# Interface edits in a nanobody designed against a DeoR family regulator

The target was a DeoR family transcriptional regulator from Ruminococcus.

Target sequence: MGLVERREEILKLLISRRKSTVPILMHEFHVSEKTIRRDIRALMLKYPLETFSGNGGGVQIPEWYAPNKNLLSKEEVTVLEELLQKADVYQSRILKQILARFGPDTYRPYKA

Starting nanobody, numbered sequentially along the chain: EVQLVESGGGLVQPGGSLTLSCAASGFTLSDIAVAWYRQAPGKKRELVAGIFVGNSIFYMDSVKGRFTISRDNAKNSVYLQMNSLRAEDTAVYYCATKVEEDDDVRQVWGQGTLVTVSS

Predicted complex (target, then binder):
Amino acid sequence: MGLVERREEILKLLISRRKSTVPILMHEFHVSEKTIRRDIRALMLKYPLETFSGNGGGVQIPEWYAPNKNLLSKEEVTVLEELLQKADVYQSRILKQILARFGPDTYRPYKA
Amino acid sequence: EVQLVESGGGLVQPGGSLTLSCAASGFTLSDIAVAWYRQAPGKKRELVAGIFVGNSIFYMDSVKGRFTISRDNAKNSVYLQMNSLRAEDTAVYYCATKVEEDDDVRQVWGQGTLVTVSS
């Protein structure tokens, strides 16, 4: 996976999950800690990513940053929600990710 | 080398309008996130609006519908159009960006421009 492609995938992951850690990203992308930290720094120049310290350290994206919010039509959301009710474990995970990325706020991990 | 210069602040009556400008030198804004912050006397600096890569935009709740952030790549500048101004909008307004320095990322600030909303 190329540098640009990896950084895009890291951003997509953060938009859906809101938080991750350096060890998790190293494992998922099969790259060194130095590479992940460099990727995070490059993304911080363009997007509202915040870092946090501690063992392993991590990165998070604020809840207000939802660039794909409401890109799905009402009909598309309705169909996906109906499928989610009948989905197996794998299908449910993927459907929830689609809704979290492109649908309404109710599918994101935390909402005040 | 990276410099941000704010302008456009001033005294305005409640309900009035101002346009703030943030001109950048030493880098190209088209690939850089830029944000407007404000600091009222005795208060912490707070994020007002931000424009990010891909024209993703943030506004704090109290300014939504009144303020508009925009980017003009040809002029290497970011603007904050402030309409329907209220006394609580009185503050020094700063534009800011991030730079990578010595394996870290830090905020770079302009000098600030004062906005006073008073009758």
């Amino acid at each position: 996976m190329g540098l640009v492609e990896r950084r895009e995938e890291i951003l997509k992951l953060l938009i859906s999950r809101r938080k991750s850690t350096v060890p998790i990203l190293m494992h998922e992308f099969h790259v060194s800690e130095k590479t992940i930290r460099r990727d995070i720094r490059a993304l911080m120049l363009k997007y509202p990513l915040e870092t946090f310290s501690g063992n392993g350290g991590g990165v998070q994206i604020p809840e207000w940053y939802a660039p794909n919010k409401n890109l799905l039509s009402k009909e598309e959301v309705t169909v996906l929600e109906e499928l989610l009710q009948k989905a197996d474990v794998y299908q449910s995970r993927i459907l929830k990710q689609i809704l979290a990325r492109f649908g309404p706020d109710t599918y994101r991990p935390y909402k005040a | 080398e990276v410099q941000l210069v704010e302008s456009g602040g001033g005294l305005v009556q409640p309900g009035g309008s101002l346009t703030l400008s943030c001109a950048a030198s030493g880098f190209t804004l088209s690939d850089i996130a830029v944000a407007w912050y404000r600091q009222a006397p005795g208060k912490k600096r707070e994020l007002v609006a931000g424009i990010f890569v891909g024209n993703s935009i943030f506004y704090m709740d109290s300014v939504k519908g009144r303020f508009t952030i925009s980017r003009d790549n040809a002029k290497n500048s970011v603007y904050l159009q402030m309409n329907s101004l209220r006394a609580e909008d009185t503050a020094v307004y700063y534009c800011a960006t991030k730079v990578e320095e010595d394996d870290d990322v830090r905020q770079v600030w302009g000098q600030g421009t004062l906005v006073t909303v008073s009758s």

All structures and binding effects described here were predicted by computation, and none was measured in an experiment.

## CDR2 and the charged contacts of CDR3

The first candidate carried G54D, at a CDR2 glycine that had no consistent contact with the target. Relative to the starting design, predicted affinity increased. The new aspartate lay against the target's loop residues Y47 and Y65 and formed a hydrogen bond with Y65. Elsewhere, binder V105 reached target L45, while binder V53 lost its contact with target Y47. The gain probably came from placing a short hydrogen-bond acceptor beside tyrosines that glycine had left unused. This candidate became the template, the design on which further edits were made.

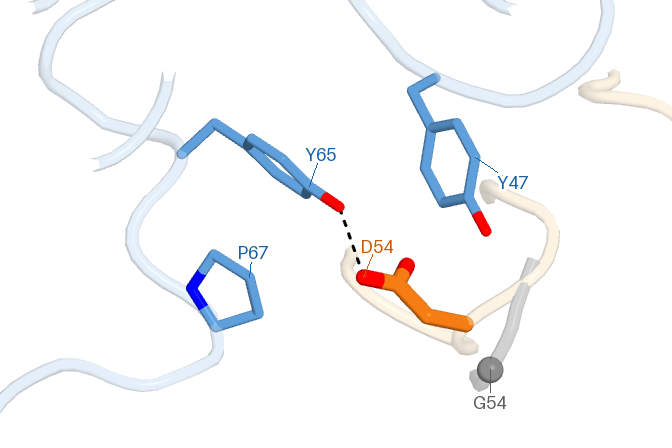
G54D beside target Y47, Y65 and P67, with the old residue in gray, the new one in orange and target residues in blue. Throughout, dashed lines are the polar contacts of just the one model drawn; some don't hold up in repeat predictions, and the text doesn't count them.

F58Y added a hydroxyl to the CDR2 phenylalanine that rested against target W64. Judged against the template, the edit conferred essentially no change in predicted binding, and it was not kept. The tyrosine met W64 as the phenylalanine had, which suggests that the ring supplied the contact and the hydroxyl added little.

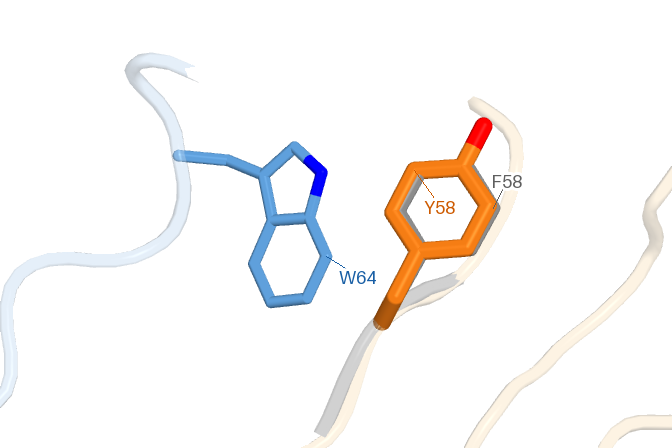
F58Y and target W64.

E100K reversed the charge of a CDR3 glutamate that lay along R41, in a target helix, and formed a salt bridge with it. This candidate was predicted to be a far weaker hit than the template. It could not be placed reliably on the target, so its contacts were unknown. A likely cause was that lysine exchanged attraction to the arginine for repulsion.

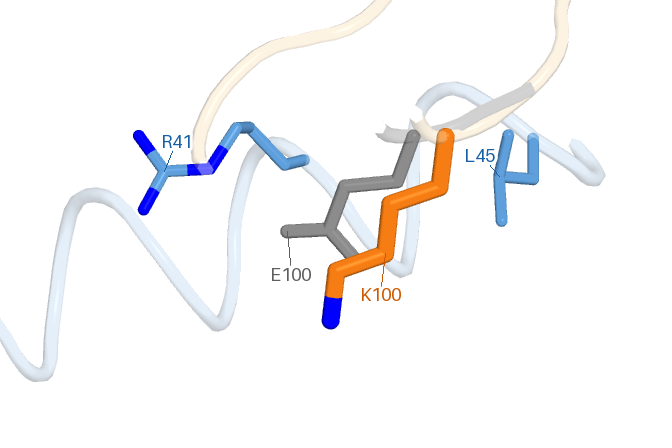
E100K with target R41 and L45.

S56E put a longer, negatively charged side chain in place of a CDR2 serine that touched target Y65. The prediction was a much worse binder than the template. No dependable bound arrangement emerged. The space beside Y65 may have been unable to accommodate the extra bulk, the charge or both, particularly with the acidic binder residue D54 close by in the same loop.

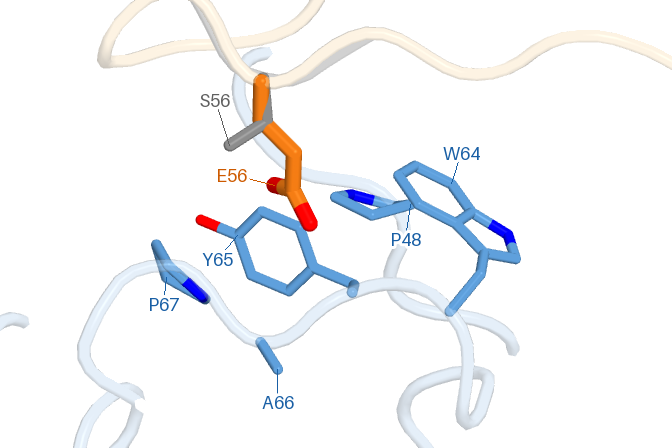
S56E laid onto the template's pose, with target P48, W64, Y65 and P67.

D54W introduced a large aromatic ring where the binder's aspartate had contacted target Y47 and hydrogen-bonded to target Y65. With this edit, the modelled binder held the target far less firmly than the template did. Its pose shifted, and the tryptophan lay against target K74, away from the tyrosines. Binder V53 lost its backbone hydrogen bond to target K46, though it regained contact with Y47. Binder F52 also parted from target Y47, and binder V105 from target L45. Tryptophan was probably too large for the site that aspartate had occupied.

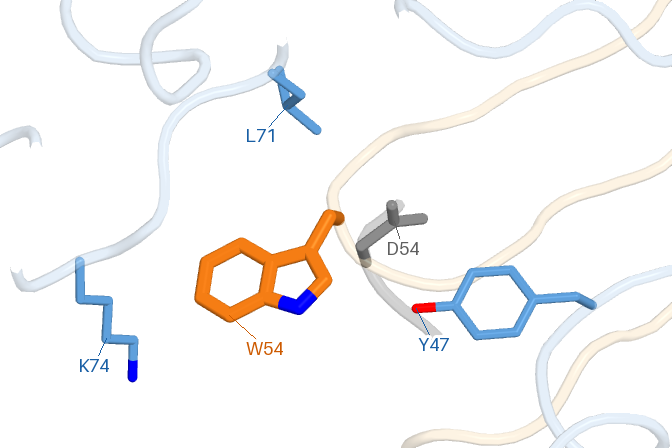
D54W with the template laid onto the new pose, showing target Y47, L71 and K74.

## Around target W64 and Y65

F58W enlarged the binder ring that lay against target W64. With the template as reference, predicted affinity was maintained, and F58 stayed in place. The tryptophan kept the contact with W64 and found no new partner. Together with F58Y, this suggested that the position accepted aromatic rings of different sizes without rewarding the extra surface.

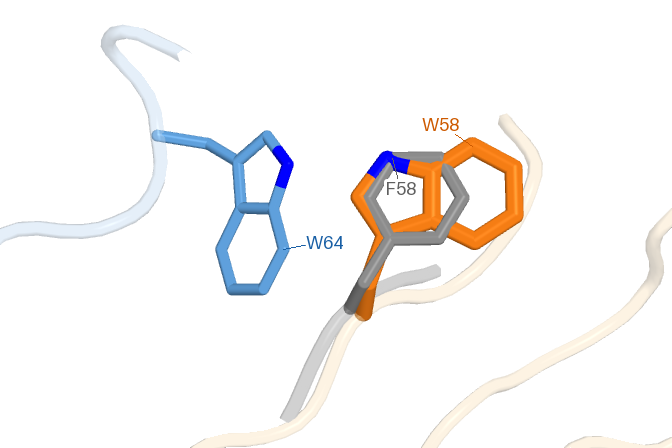
F58W and target W64.

F52L replaced a CDR2 phenylalanine that was nestled among target Y47, P48 and W64. Compared with the template, the edit conferred greatly diminished binding in the prediction. The candidate's position on the target was left uncertain. Because leucine is also hydrophobic, the loss pointed to a need for the broad, flat face of a ring, which generally suits proline and aromatic neighbours.

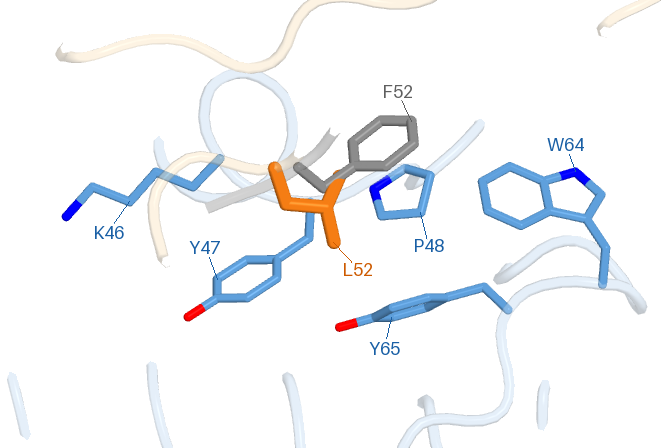
F52L among target Y47, P48, W64 and Y65.

S56D placed a short acidic side chain at the binder serine that touched target Y65. The resulting binder was a far weaker predicted hit than the template. The aspartate did form a hydrogen bond with Y65, and other contacts appeared, including binder L47 with target W64 and a hydrogen bond from binder K98 to the backbone of target L49. However, binder F52 and D54 both lost target Y47, and the backbone bond between binder V53 and target K46 broke. Since glutamate had also fared badly here, a negative charge near binder D54 may have unsettled the loop.

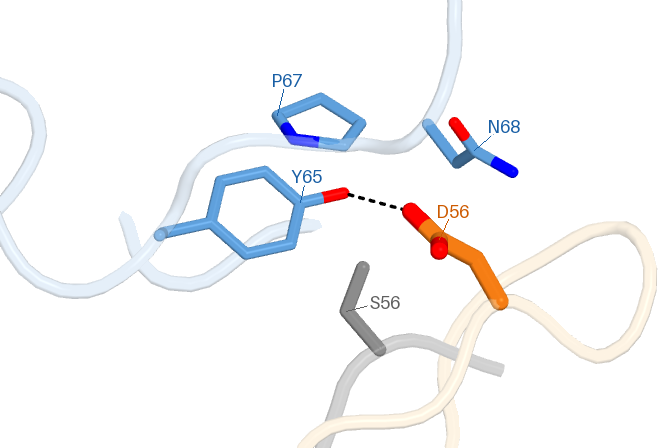
S56D near target Y65, P67 and N68.

I57V removed a methyl group from a CDR2 isoleucine that only grazed target W64. The computed result was a worse binder than the template. Valine grazed W64 in the same way, and binder V53 regained its contact with target Y47. These contacts did not explain the decline.

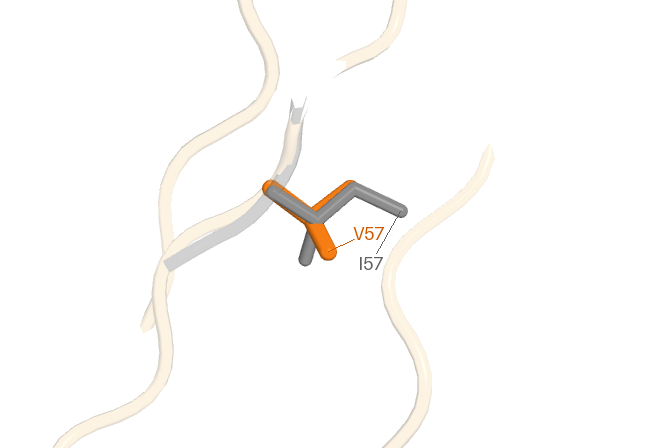
I57V, with no target residue close enough to be drawn.

## The target's R41–K46 helix and the adjoining aromatic patch

A33S added a hydroxyl to a CDR1 alanine that touched target K46 and shared a backbone hydrogen bond with target L45. With serine there, the binder was predicted to hold the target less firmly than the template. The backbone bond survived, and the serine added its own hydrogen bond to the L45 backbone, but the contact with K46 disappeared. Binder V53 and E100 picked up target Y47 and L45, respectively. The added bond may not have repaid the lost nonpolar contact and the cost of taking a hydroxyl out of water.

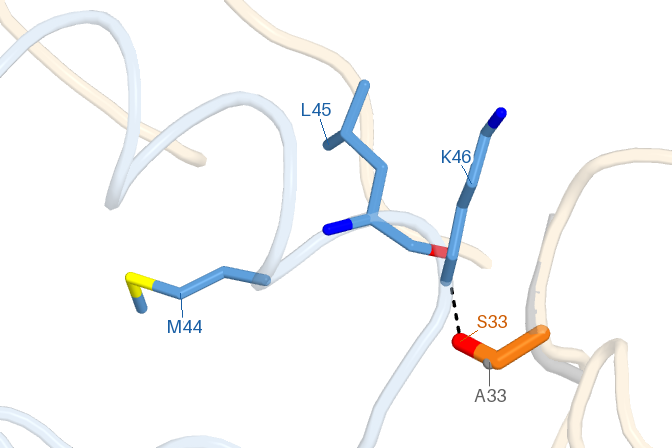
A33S beside target M44, L45 and K46.

I57T put a smaller, polar residue at the binder isoleucine that brushed target W64. Predicted affinity decreased sharply from that of the template. Threonine made no lasting contact with the target, and its neighbours lost theirs: binder D54 no longer lay against target Y47 and Y65, nor binder S56 against Y65. Taken with the milder loss from valine, this suggested that isoleucine helped hold CDR2 in shape, although it scarcely met the target itself.

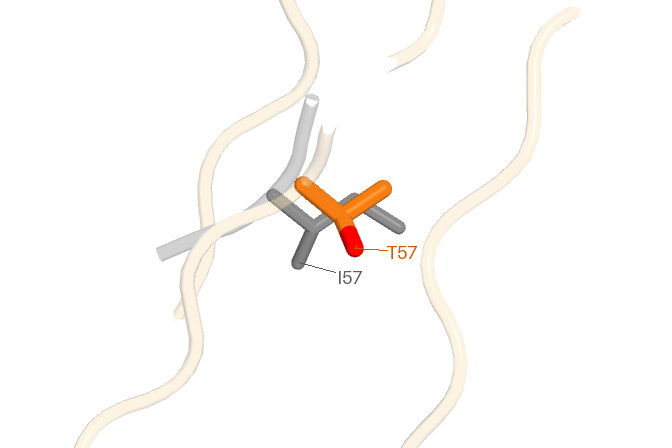
I57T, with no target residue near enough to appear.

E100T substituted a short, neutral side chain for the CDR3 glutamate that paired with target R41. Judged against the template, the edit conferred diminished predicted binding. The salt bridge was gone, and the threonine lay against target L45 instead. Binder K98 also met L45, while binder V105 lost it. The decline was smaller than with lysine, as would be expected if threonine merely removed an attraction whereas lysine also introduced repulsion.

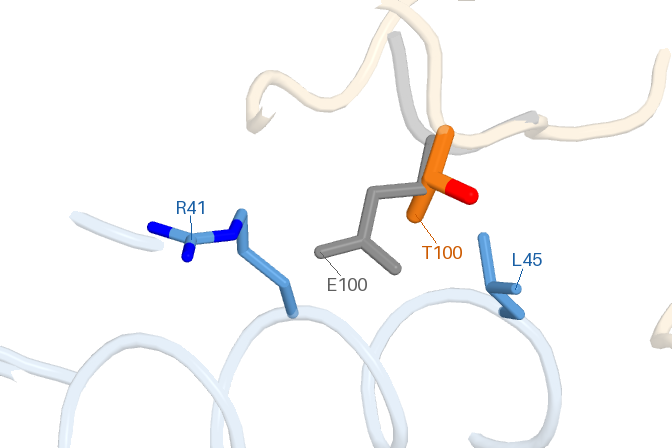
E100T with target R41 and L45.

F58G removed the binder side chain that rested on target W64. This candidate was computed to be a much weaker hit than the template, and its binding mode could not be established. Phenylalanine, tyrosine and tryptophan had performed alike, so the missing ring was the likely cause. The backbone flexibility of glycine may also have contributed.

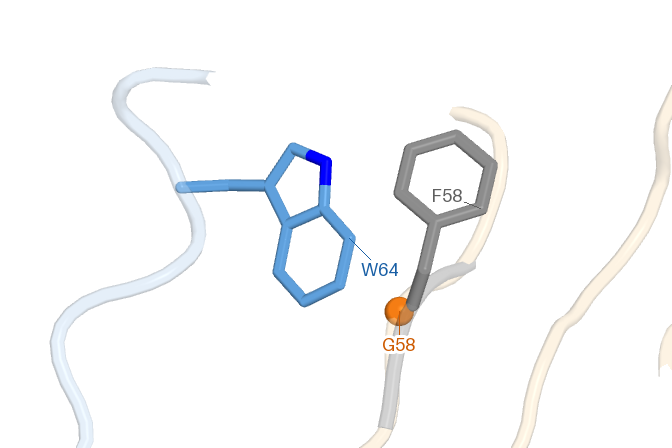
F58G laid onto the template's pose, with target W64.

F52I placed a branched aliphatic residue where the binder's ring had met target Y47, P48 and W64. The outcome was a far worse predicted binder than the template. Isoleucine still touched those residues and also reached target Y65, while binder V53 gained target Y47 and binder E100 gained target L45. However, V53 lost its backbone hydrogen bond to target K46. As with leucine, a nonaromatic shape probably fitted the site poorly, and a longer list of contacts did not make up for it.

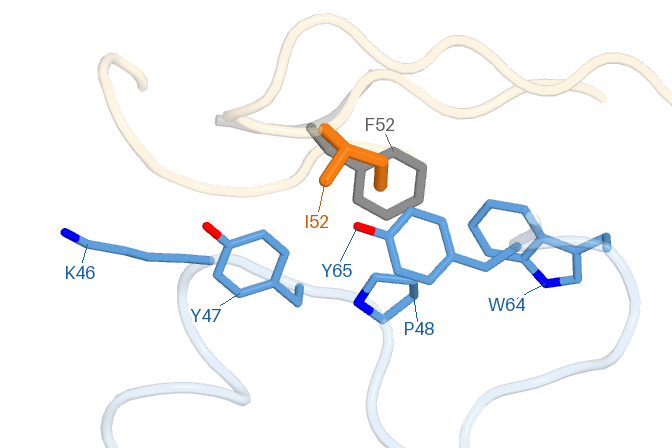
F52I with the template laid onto the new pose, showing target K46, Y47, P48, W64 and Y65.

## The CDR3 rim and the CDR2 core

V99T exchanged a methyl group for a hydroxyl on a CDR3 valine that made only glancing contact with target L45. With this edit, the modelled binder held the target more firmly than the template did. Threonine touched L45 just as lightly, and no other contact changed, so the interface offered no direct explanation. A polar group of similar shape may have better suited the surroundings of the loop. This candidate, carrying G54D and V99T, became the new template.

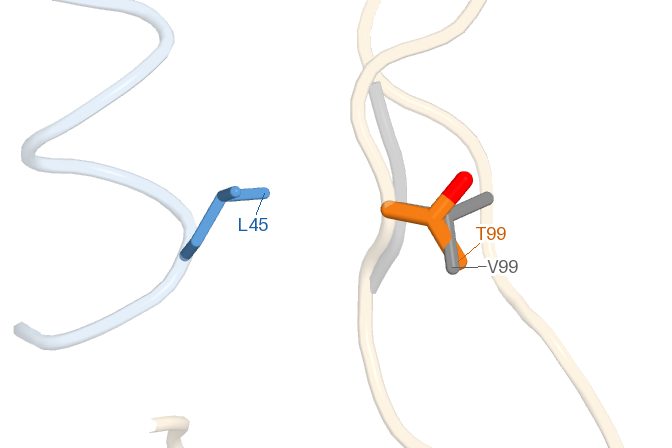
V99T and target L45.

F52D put a small, charged residue in place of the binder phenylalanine among target Y47, P48 and W64. With the new template as reference, predicted affinity fell steeply. No trustworthy pose was obtained. The edit removed the ring, as leucine and isoleucine had, and probably added the cost of bringing a carboxylate into a largely nonpolar site.

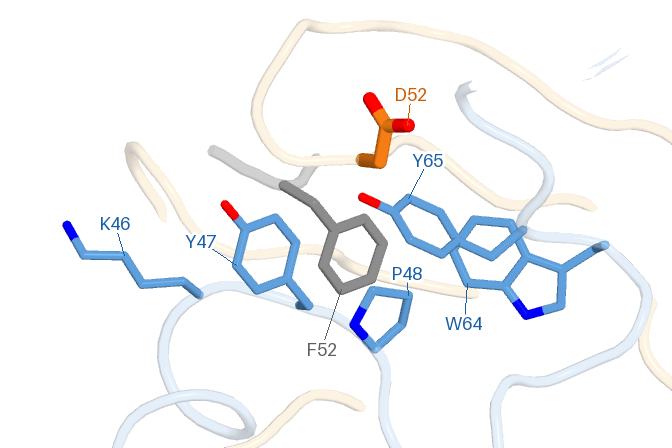
F52D among target Y47, P48, W64 and Y65.

V53E changed a CDR2 valine that, in this template, touched target K46 and Y47 and shared a backbone hydrogen bond with K46. Against the template, the edit conferred greatly reduced binding in the model. The binder could not be positioned with confidence. Although glutamate can pair with lysine, the valine had probably been using the nonpolar stem of K46 and the ring of Y47, surfaces poorly suited to a charged group.

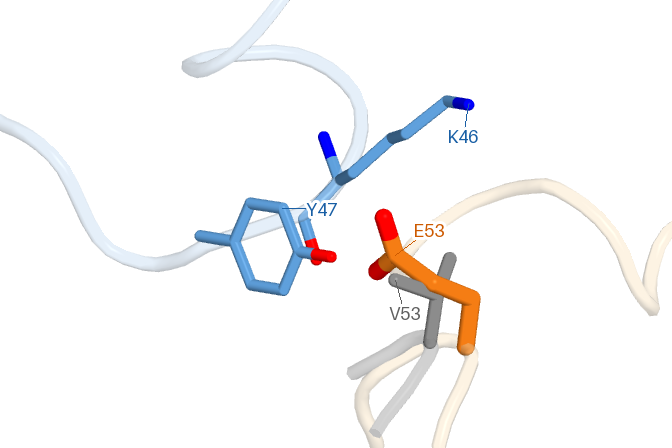
V53E laid onto the template's pose, with target K46 and Y47.

D104E lengthened a CDR3 aspartate that lay just within reach of target R41. The candidate was predicted to be a comparable hit to the template and was not carried forward. Glutamate likewise made only marginal contact with R41. With binder E100 and D103 already paired to that arginine, the extra reach probably had little to offer.

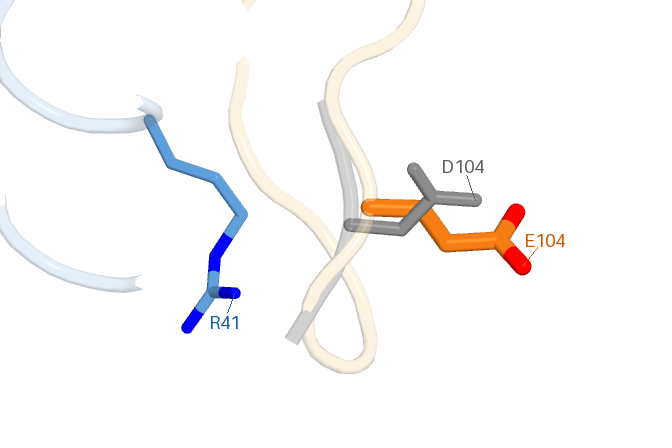
D104E and target R41.

V53Y placed an aromatic ring at the binder valine that contacted target K46 and Y47. The prediction was a worse binder than the template. Tyrosine retained both contacts and the backbone hydrogen bond to K46, so the contacts alone did not account for the loss. It cost less than glutamate had, which would fit a site that preferred a compact nonpolar residue and tolerated bulk better than negative charge.

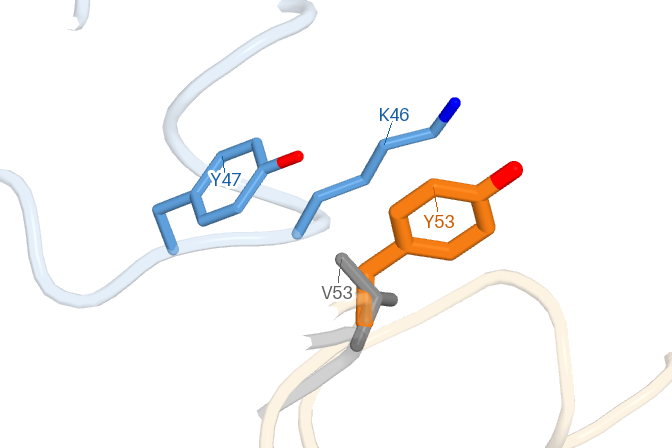
V53Y beside target K46 and Y47.

## The interface as a whole

The best design carried G54D and V99T. It was predicted to bind far better than the starting nanobody, and its interface was modelled with moderate confidence.

Final nanobody: EVQLVESGGGLVQPGGSLTLSCAASGFTLSDIAVAWYRQAPGKKRELVAGIFVDNSIFYMDSVKGRFTISRDNAKNSVYLQMNSLRAEDTAVYYCATKTEEDDDVRQVWGQGTLVTVSS

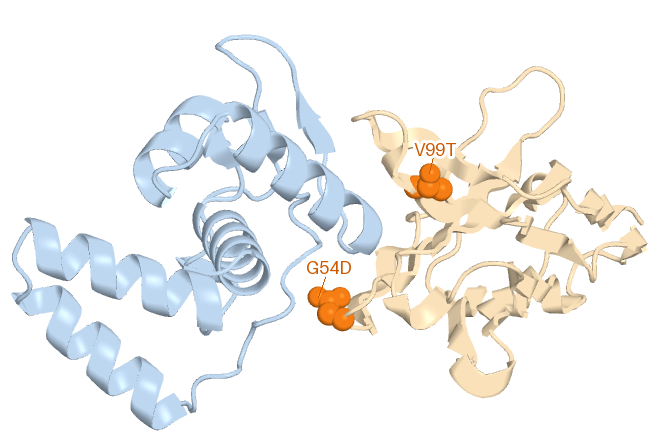
The final complex, with the target in pale blue, the binder in pale orange and the side chains changed by G54D and V99T as orange spheres.

The predictions favoured a binder that covered the target's loop residues Y47, P48, W64 and Y65 with a closely fitted CDR2. Binder position 52 did best with phenylalanine, which neither aliphatic residues nor aspartate could replace. Position 58 accepted phenylalanine, tyrosine or tryptophan against target W64, but not glycine. Position 54 benefited from a short aspartate that hydrogen-bonded to target Y65. Serine was preferred at 56, and isoleucine at 57, where it may have supported the loop.

Along the target helix, the predictions favoured small nonpolar side chains at binder A33 and V53, whose backbones bonded to target L45 and K46. They also favoured negative charge facing target R41, supplied by binder E100 and D103. Binder K98 and V105 added contacts on this helix, although these two positions and D103 were never varied. At the binder's rim, threonine was preferred to valine at 99, and either acidic residue served at 104.

The changes to avoid in the binder, according to these predictions, were loss of the ring at 52 or 58, acidic residues at 52, 53 or 56, large rings at 53 or 54, serine at 33, a smaller side chain at 57, and removal or reversal of the charge at 100. Extra contacts were no guarantee of improvement: every candidate seen to lose the backbone hydrogen bond between binder position 53 and target K46 was predicted to bind far worse, whatever it gained elsewhere.